Stepwise substitutions in a minibinder against a GIY-YIG domain protein

Target, the GIY-YIG catalytic domain-containing protein from Trichocoleus sp. FACHB-591 (the sequence may be one domain of it): MHDRYSALIQPAKLWSRAEVLEHGSSVPKSAGIYAWYFRNVPSAIPTDDCLTCQGLTLLYAGISPSKPAGNRTLKERIRKHLTSNAYGSTLRLSLGCLLGEELGIELRRVGNSGTRLTFSATGEQKLNHWLDSNAFVTWMLHGAPWEVEPELLKTVSFPLNLDHNEHHPFQSKLATLRAEAKARARLLPVVPE
Starting binder, a minibinder of 63 residues: QSAAAYREMYALIRAIVRGDDPEDDKAFMRALVRLSGFSESEYYYFYGIFQRAKRRYRRRRRR

Folding the sequences together gives this model.
């Protein structure tokens, strides 16, 4: 296990959704790498090779900014995963698809045009409630996180990552699940946002 | 499948090409074809159309 990623794989603290979103939150407006741990792991996810910390399972990593010219920070990216929708966050898309039956939520075309795919306002709220109890984040600062993301994903198991994760046995299943949910959503009637 | 069903599929493909990238084109198109009531052989036909439409749209966006 690599010491250079200790903040991600042996974190001293894992922050809940409430702690991230509170006024004066400790999440930095800086470049870096973040990782997501989960209490209740969706049953379809293989966890045999997953790291655990404080009884929570490591499932997902991301970076901010995603490219050298980008200016998004850890704070902006982490908050987007916690407060946006399936259109704006692929983590939310994946979790909502995996939790569809458990939470009674479904990916739909929403709004006037039906271009965007979300779980609608009701479904996104159900996912927020699940995240409140189940999702915890950690991070490490890094000036050029795009340079180290591929190595991290090759050396540590992240079942919920697609890009740079083609070696992971769950990668194709997750990609298929998301593709099928999107196809089904495109054939269903548009619903209000 | 009727001529109307084919027209609806072409319209869906054009709309999808302009929108979200499905990440797994084969899985997406297999699901779309199956859910629309088309056969497996028709998957290969529509997959070809989908891939050509993506290339055409990407070229037009650069202009």
């Amino acid at each position: 296990m690599h010491d250079r990623y200790s903040a991600l794989i042996q974190p001293a603290k894992l922050w809940s959704r409430a702690e991230v979103l509170e006024h004066g939150s400790s999440v930095p407006k800086s470049a870096g790498i973040y990782a997501w741990y989960f209490r209740n792991v969706p049953s379809a996810i293989p966890t045999d090779d997953c790291l655990t910390c404080q009884g929570l399972t490591l499932l997902y990593a991301g970076i901010s900014p995603s490219k050298p010219a980008g200016n998004r920070t850890l704070k902006e990216r982490i908050r987007k995963h916690l407060t946006s929708n399936a259109y704006g966050s692929t983590l939310r898309l994946s979790l909502g698809c995996l939790l569809g039956e458990e939470l009674g939520i479904e990916l739909r075309r929403v709004g006037n045009s039906g271009t965007r795919l979300t779980f609608s306002a009701t479904g996104e709220q159900k996912l927020n409630h699940w995240l409140d109890s189940n999702a915890f984040v950690t991070w490490m600062l890094h000036g050029a996180p795009w340079e180290v993301e591929p190595e991290l994903l090759k050396t540590v198991s992240f079942p919920l990552n697609l890009d740079h994760n083609e070696h992971h046995p769950f990668q194709s299943k997750l990609a298929t699940l998301r593709a099928e949910a999107k196809a089904r959503a495109r054939l269903l009637p548009v619903v209000p946002e | 499948q009727s001529a109307a069903a084919y027209r609806e599929m072409y319209a869906l493909i054009r709309a999808i090409v302009r929108g979200d990238d499905p990440e797994d084109d084969k899985a997406f198109m297999r699901a779309l074809v199956r859910l629309s009531g088309f056969s497996e052989s028709e998957y290969y036909y529509f997959y070809g159309i989908f891939q050509r439409a993506k290339r055409r749209y990407r070229r037009r966006r650069r202009r």

GIY-YIG domains are best known as the catalytic modules of DNA-cutting nucleases. The site studied here lay mainly on one target helix, from Ala175 to Leu187, with Thr115 and Leu117 on nearby loops. This surface was mixed: Ala175, Ala179, Ala183 and Leu187 offered small or greasy patches, Lys182, Arg184 and Arg186 carried positive charge, and Glu180 was an isolated acid.

The starting binder met it with two helices and the loop between them. From helix 1, Ile16 lay against target Arg186. In the loop, Asp20 touched target Tyr87, the backbone of Asp21 hydrogen-bonded to target Lys182, and Glu23 contacted target Leu162 and formed a salt bridge with target Arg178. From helix 2, Phe28 covered target Lys182 and Ala183, Ala31 sat against target Glu180, Leu32 met target Ala183 and Leu187, and Leu35 reached target Ala183, Arg184 and Leu187.

Nothing described here was made or assayed; the structures and the effects on binding are all computed. Each step altered the template, meaning the best design up to that point.

Step 1. The substitutions were D24N + F28N + L32A, made on the starting binder. Asp24, in the loop, only grazed target Ala175 and Ala179, while Phe28 and Leu32 on helix 2 made the contacts described above. The triple variant was predicted to bind worse, so the starting binder remained the template. Asn28 was left brushing target Ala179 and Ala32 brushing target Ala183, while Asn24 lightly touched target Leu162, Ala175 and Arg178. The whole pose shifted: Glu8 and Leu12 now met target Leu187 and Ala15 met target Arg186, but the salt bridge from Glu23 to target Arg178 was gone. Loss of nonpolar bulk at 28 and 32 probably contributed, though this step could not separate the three changes.

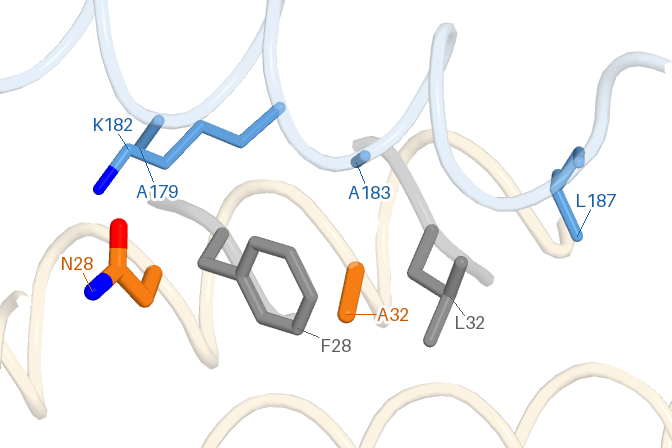
Close-up of F28N and L32A, with the old side chains in gray, the new ones in orange and target residues Ala179, Lys182, Ala183 and Leu187 in blue. The close-ups each come from a single predicted structure, whose polar contacts are dashed; the text counts only contacts that most of the models share.

Step 2. The substitution was S36A, on helix 2, where Ser36 made only slight contact with target Leu187. This variant was predicted to bind better and became the template. Ala36 touched target Leu187 as lightly as the serine had, but Leu12 on helix 1 now packed against that same leucine. Removing a polar hydroxyl beside a nonpolar target residue may have helped, although the contacts at position 36 itself hardly changed.

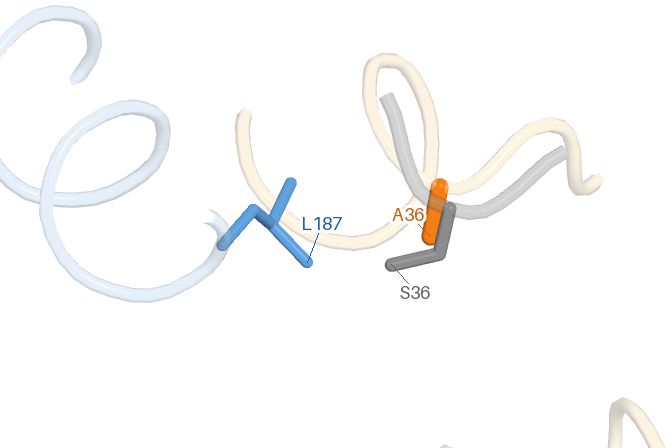
Close-up of S36A beside target Leu187.

Step 3. The substitution was A36P, at the same helix 2 position, where Ala36 lightly touched target Leu187. Binding was predicted to be far worse, and the template stayed as it was. The model found no reliable placement for the variant, so there were no new contacts to read. Proline fits poorly within a helix, which is the likely reason.

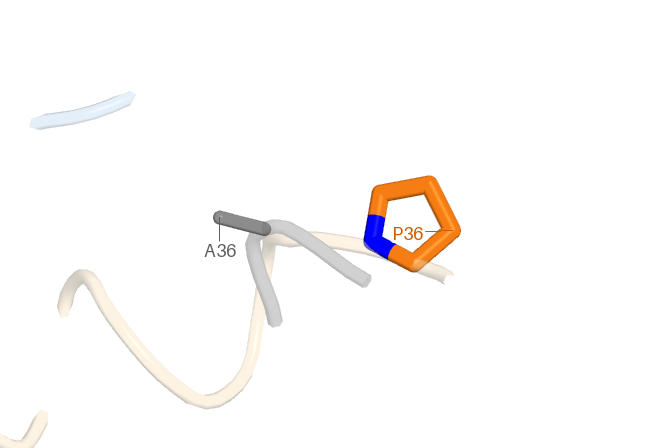
Close-up of A36P, with the variant laid onto the template's pose and no target residue near enough to be drawn.

Step 4. The substitution was D20Q, in the loop, where Asp20 rested against target Tyr87. The glutamine variant was predicted to bind worse and was set aside. Gln20 turned to target Arg186, packing on it and forming a hydrogen bond. That gain evidently did not compensate for what was lost; the missing negative charge, on a surface rich in lysine and arginine, is a plausible cause.

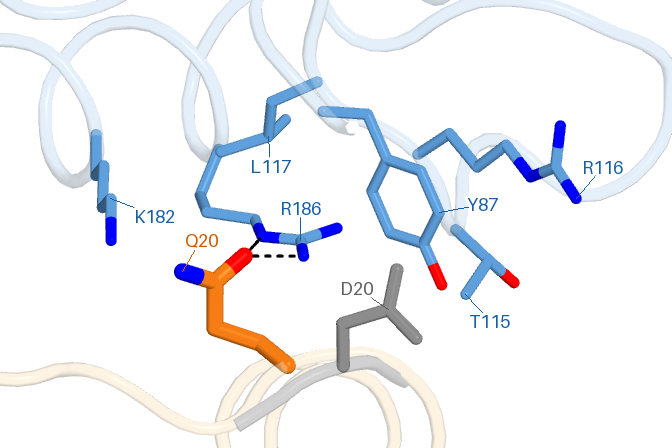
Close-up of D20Q, with target residues Tyr87, Thr115, Arg116, Leu117, Lys182 and Arg186.

Step 5. The substitution was I16A, on helix 1, where Ile16 packed on target Arg186. Despite the smaller side chain, the variant was predicted to bind better, and it replaced the template. Ala16 merely grazed target Arg186. Elsewhere, Asp20 came to rest on target Leu117 and Ala27 on target Thr176, while a salt bridge between Arg34 and target Glu180 disappeared. The reduced bulk at 16 perhaps let the neighboring parts of the binder settle closer to the target.

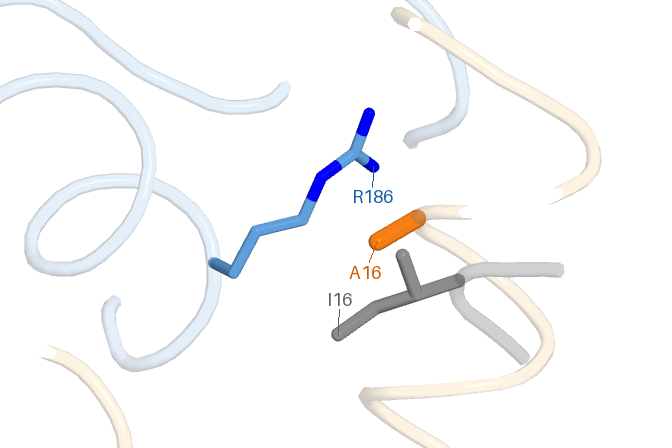
Close-up of I16A beside target Arg186.

Step 6. The substitution was D24N, now tested alone. In this template Asp24 packed on target Ala175. The prediction was far worse binding, and the template did not change. Asn24 kept no steady contact with the target, the pose shifted, and Asp20 lost its hold on target Leu117. Asparagine is close to aspartate in size but carries no charge, so the loss of the negative charge is the likeliest cause, even though the template showed no salt bridge at this position.

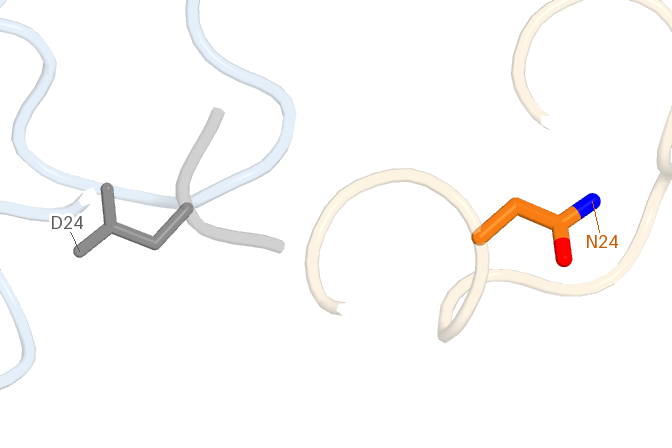
Close-up of D24N, with the old binder laid onto the new pose and no target residue near enough to be drawn.

Step 7. The substitution was F28I, on helix 2, where Phe28 lay across target Lys182, Ala183 and Arg186. It was predicted to bind far worse, leaving the template in place. No dependable pose emerged for the isoleucine variant. Since isoleucine is also nonpolar, greasiness alone was apparently not enough; the size and aromatic ring of phenylalanine seem to matter here.

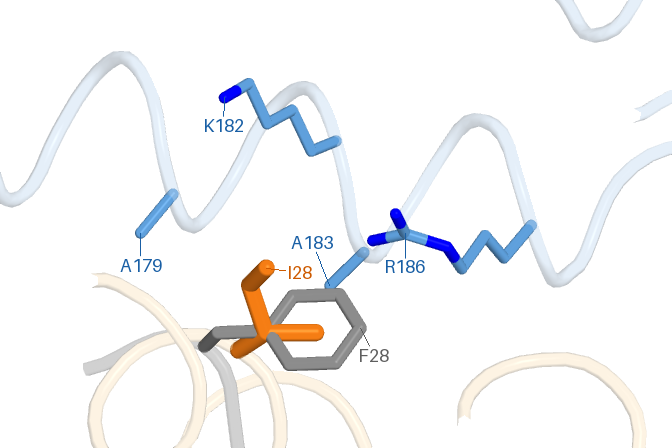
Close-up of F28I, with target residues Ala179, Lys182, Ala183 and Arg186.

Step 8. The substitution was A36F, returning to the position where alanine lightly touched target Leu187. This variant, too, was predicted to bind far worse, and the template was kept. The model could not place it reliably. A phenylalanine should suit a leucine chemically, so its size is the more likely problem.

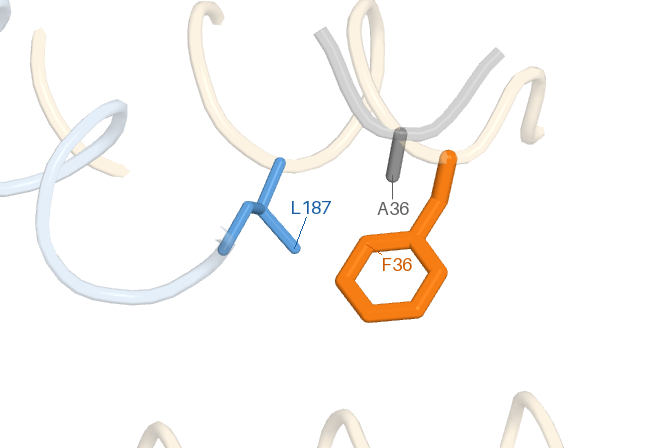
Close-up of A36F beside target Leu187.

Step 9. The substitutions were L12V + D21E + L35E. Leu12 packed on target Arg186 and Leu187, Asp21 just touched target Lys182, and Leu35 covered target Ala183, Arg184 and Leu187. Together they were predicted to make binding far worse, and the template stood. No trustworthy pose was obtained. Placing a charged glutamate where Leu35 had met target Ala183 and Leu187 may have hurt, but no variant isolated any of the three changes.

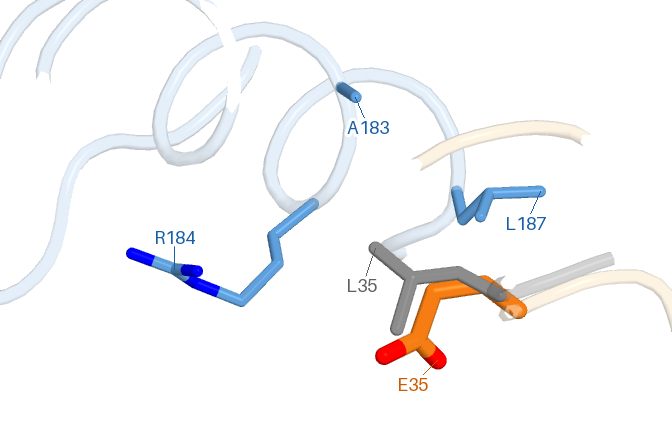
Close-up of L35E, with the variant laid onto the template's pose and target residues Ala183, Arg184 and Leu187.

Step 10. The substitutions were L12V + E23D + F28R. Leu12 packed on target Arg186 and Leu187, Glu23 formed salt bridges with target Arg178 and Lys182, and Phe28 covered target Lys182, Ala183 and Arg186. Again the prediction was far worse binding, and the template was retained. The variant had no well-defined pose. Arginine at 28 would bring positive charge toward target Lys182 and Arg186, a likely source of repulsion, though the shares of the other two changes remain unknown.

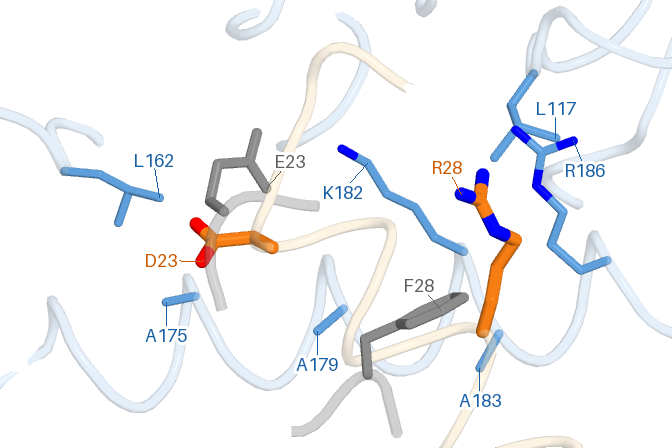
Close-up of E23D and F28R, with the variant laid onto the template's pose and target residues Leu117, Leu162, Ala175, Ala179, Lys182, Ala183 and Arg186.

Step 11. The substitution was F28N, this time alone, replacing the same Phe28 and its contacts with target Lys182, Ala183 and Arg186. It was predicted to bind far worse, and the template was unchanged. Asn28 only skimmed target Ala179 and Lys182, and the pose moved. Ala31 gained contact with target Ala179 and Arg34 formed a salt bridge with target Glu180, but Asp20 left target Leu117, Ala27 left target Thr176 and Leu35 left target Leu187. A small polar side chain probably could not replace the broad aromatic one.

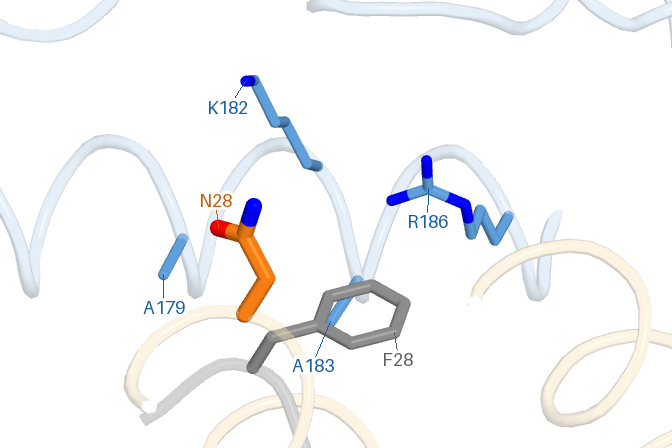
Close-up of F28N, with target residues Ala179, Lys182, Ala183 and Arg186.

Step 12. The substitutions were G19A + E23I + A27L. Gly19, at the end of helix 1, grazed target Thr115 and Arg186; Glu23 held its salt bridges with target Arg178 and Lys182; Ala27 packed on target Thr176. The combination was predicted to bind better and became the template. Ala19 touched the same residues as the glycine, Ile23 packed on target Lys182, and Leu27 moved to target Ala175. Asp21 now formed a salt bridge with target Lys182 and the backbone of Pro22 a hydrogen bond to it, while Asp20 lost target Leu117. Asp21 may have made up for part of the charge given up at 23, but the benefit cannot be assigned to any one substitution.

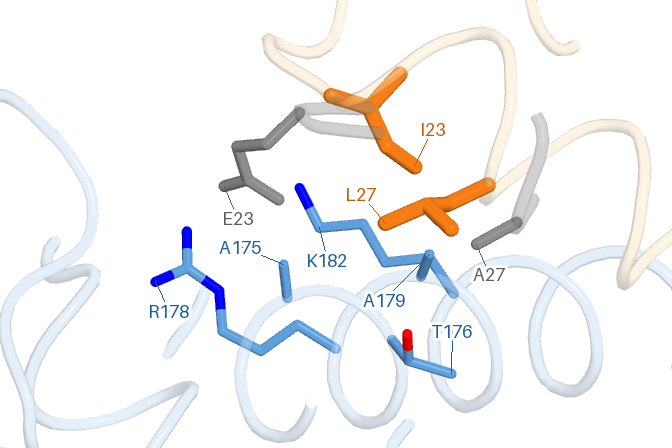
Close-up of E23I and A27L, with target residues Ala175, Thr176, Arg178, Ala179 and Lys182.

Step 13. The substitution was A36K, at the helix 2 position lightly touching target Leu187. It was predicted to bind far worse, and the template held. The model gave no reliable pose. A long, positively charged side chain beside a nonpolar leucine, on a target helix already rich in positive charge, is a likely mismatch.

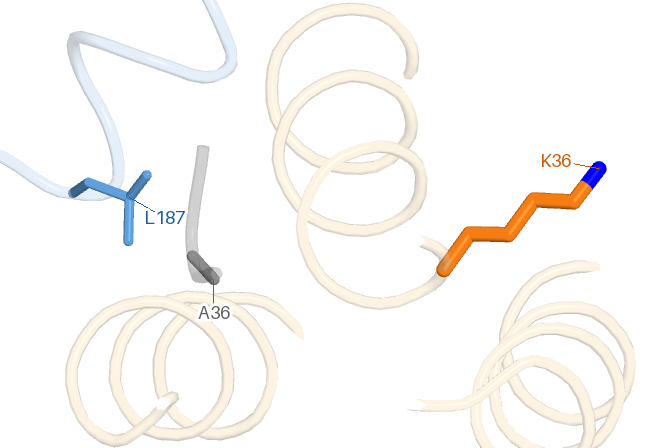
Close-up of A36K, with the variant laid onto the template's pose beside target Leu187.

Step 14. The substitution was P22Y, in the loop, where the backbone of Pro22 hydrogen-bonded to target Lys182. The tyrosine variant was predicted to bind worse and was not adopted. Tyr22 only brushed target Lys182, and the backbone hydrogen bond was lost. That loss is the simplest explanation, with the larger side chain possibly disturbing the loop.

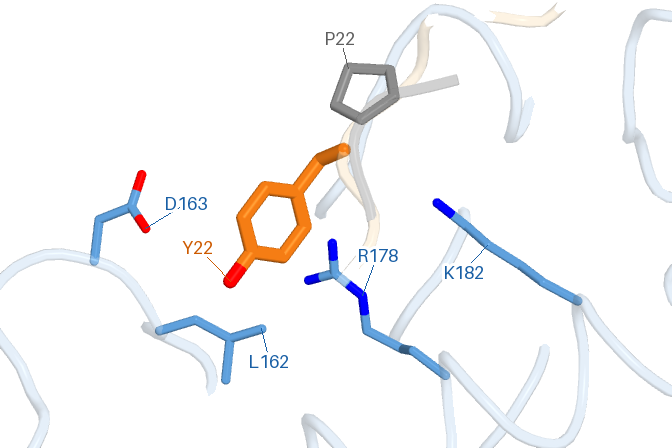
Close-up of P22Y, with target residues Leu162, Asp163, Arg178 and Lys182.

Step 15. The substitution was L27Y, on helix 2, where Leu27 packed on target Ala175. Binding was predicted to be far worse, so the template from step 12 stood. Tyr27 packed on both target Ala175 and Thr176, and Ile23 gained target Ala179. These contacts do not explain the drop; the bulk or polar hydroxyl of tyrosine may be unwelcome here, but that is only a guess.

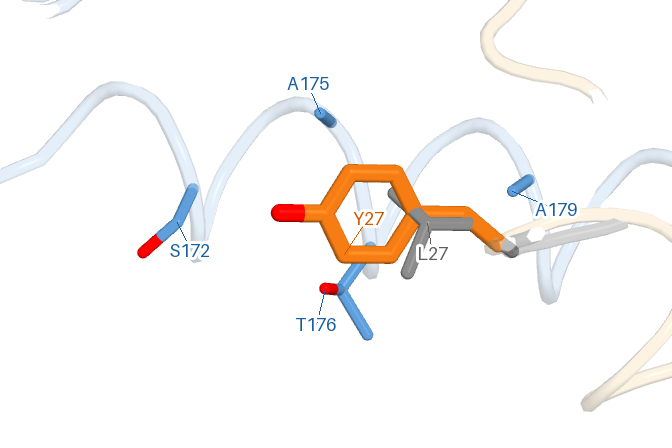
Close-up of L27Y, with target residues Ser172, Ala175, Thr176 and Ala179.

The best design was therefore the template from step 12, the starting binder with I16A + G19A + E23I + A27L + S36A. It was predicted to bind far better than the starting binder, through an interface modelled with confidence.

Best design: QSAAAYREMYALIRAAVRADDPIDDKLFMRALVRLAGFSESEYYYFYGIFQRAKRRYRRRRRR

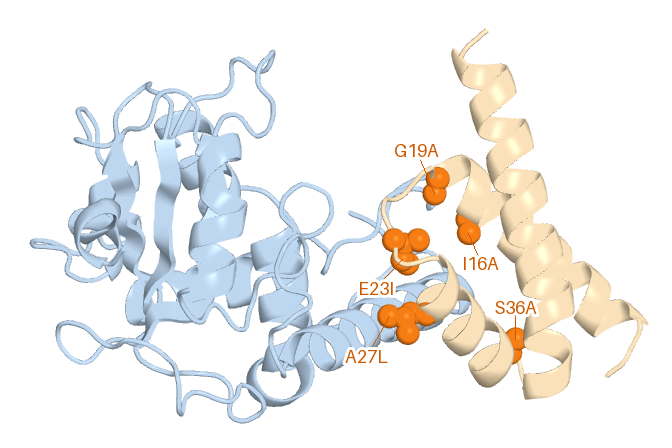
The whole complex of the best design, with the target in pale blue, the binder in pale orange and the side chains that differ from the start as orange spheres.

What this target appears to want is a nonpolar face on helix 2 of the binder, set beside an acidic loop. The predictions most clearly favored Phe28, which covered target Lys182, Ala183 and Arg186; isoleucine and asparagine each failed there alone, and arginine failed in a combination. Leu32 and Leu35 covered target Ala183 and Leu187, and Leu12 added contact with target Leu187. Keeping them is sensible, but they were changed only alongside other residues, so their separate worth is unproven.

In the loop, the predictions favored aspartate at 20 and 24 over their uncharged counterparts. Asp21 and the backbone of Pro22 both engaged target Lys182, and tyrosine at 22 was disfavored. Isoleucine at 23 and leucine at 27 belonged to a favorable combination, whereas tyrosine at 27 did not suit. Arg34 could pair with target Glu180, but that salt bridge came and went without following the predicted binding.

Small side chains were favored where the helices had little room: alanine at 16, and alanine at 36, where proline, phenylalanine and lysine were all strongly disfavored. For this site, the predictions favor keeping the large aromatic at 28, preserving the loop's negative charges, and avoiding bulk at 36 or added positive charge facing the target's lysine and arginines.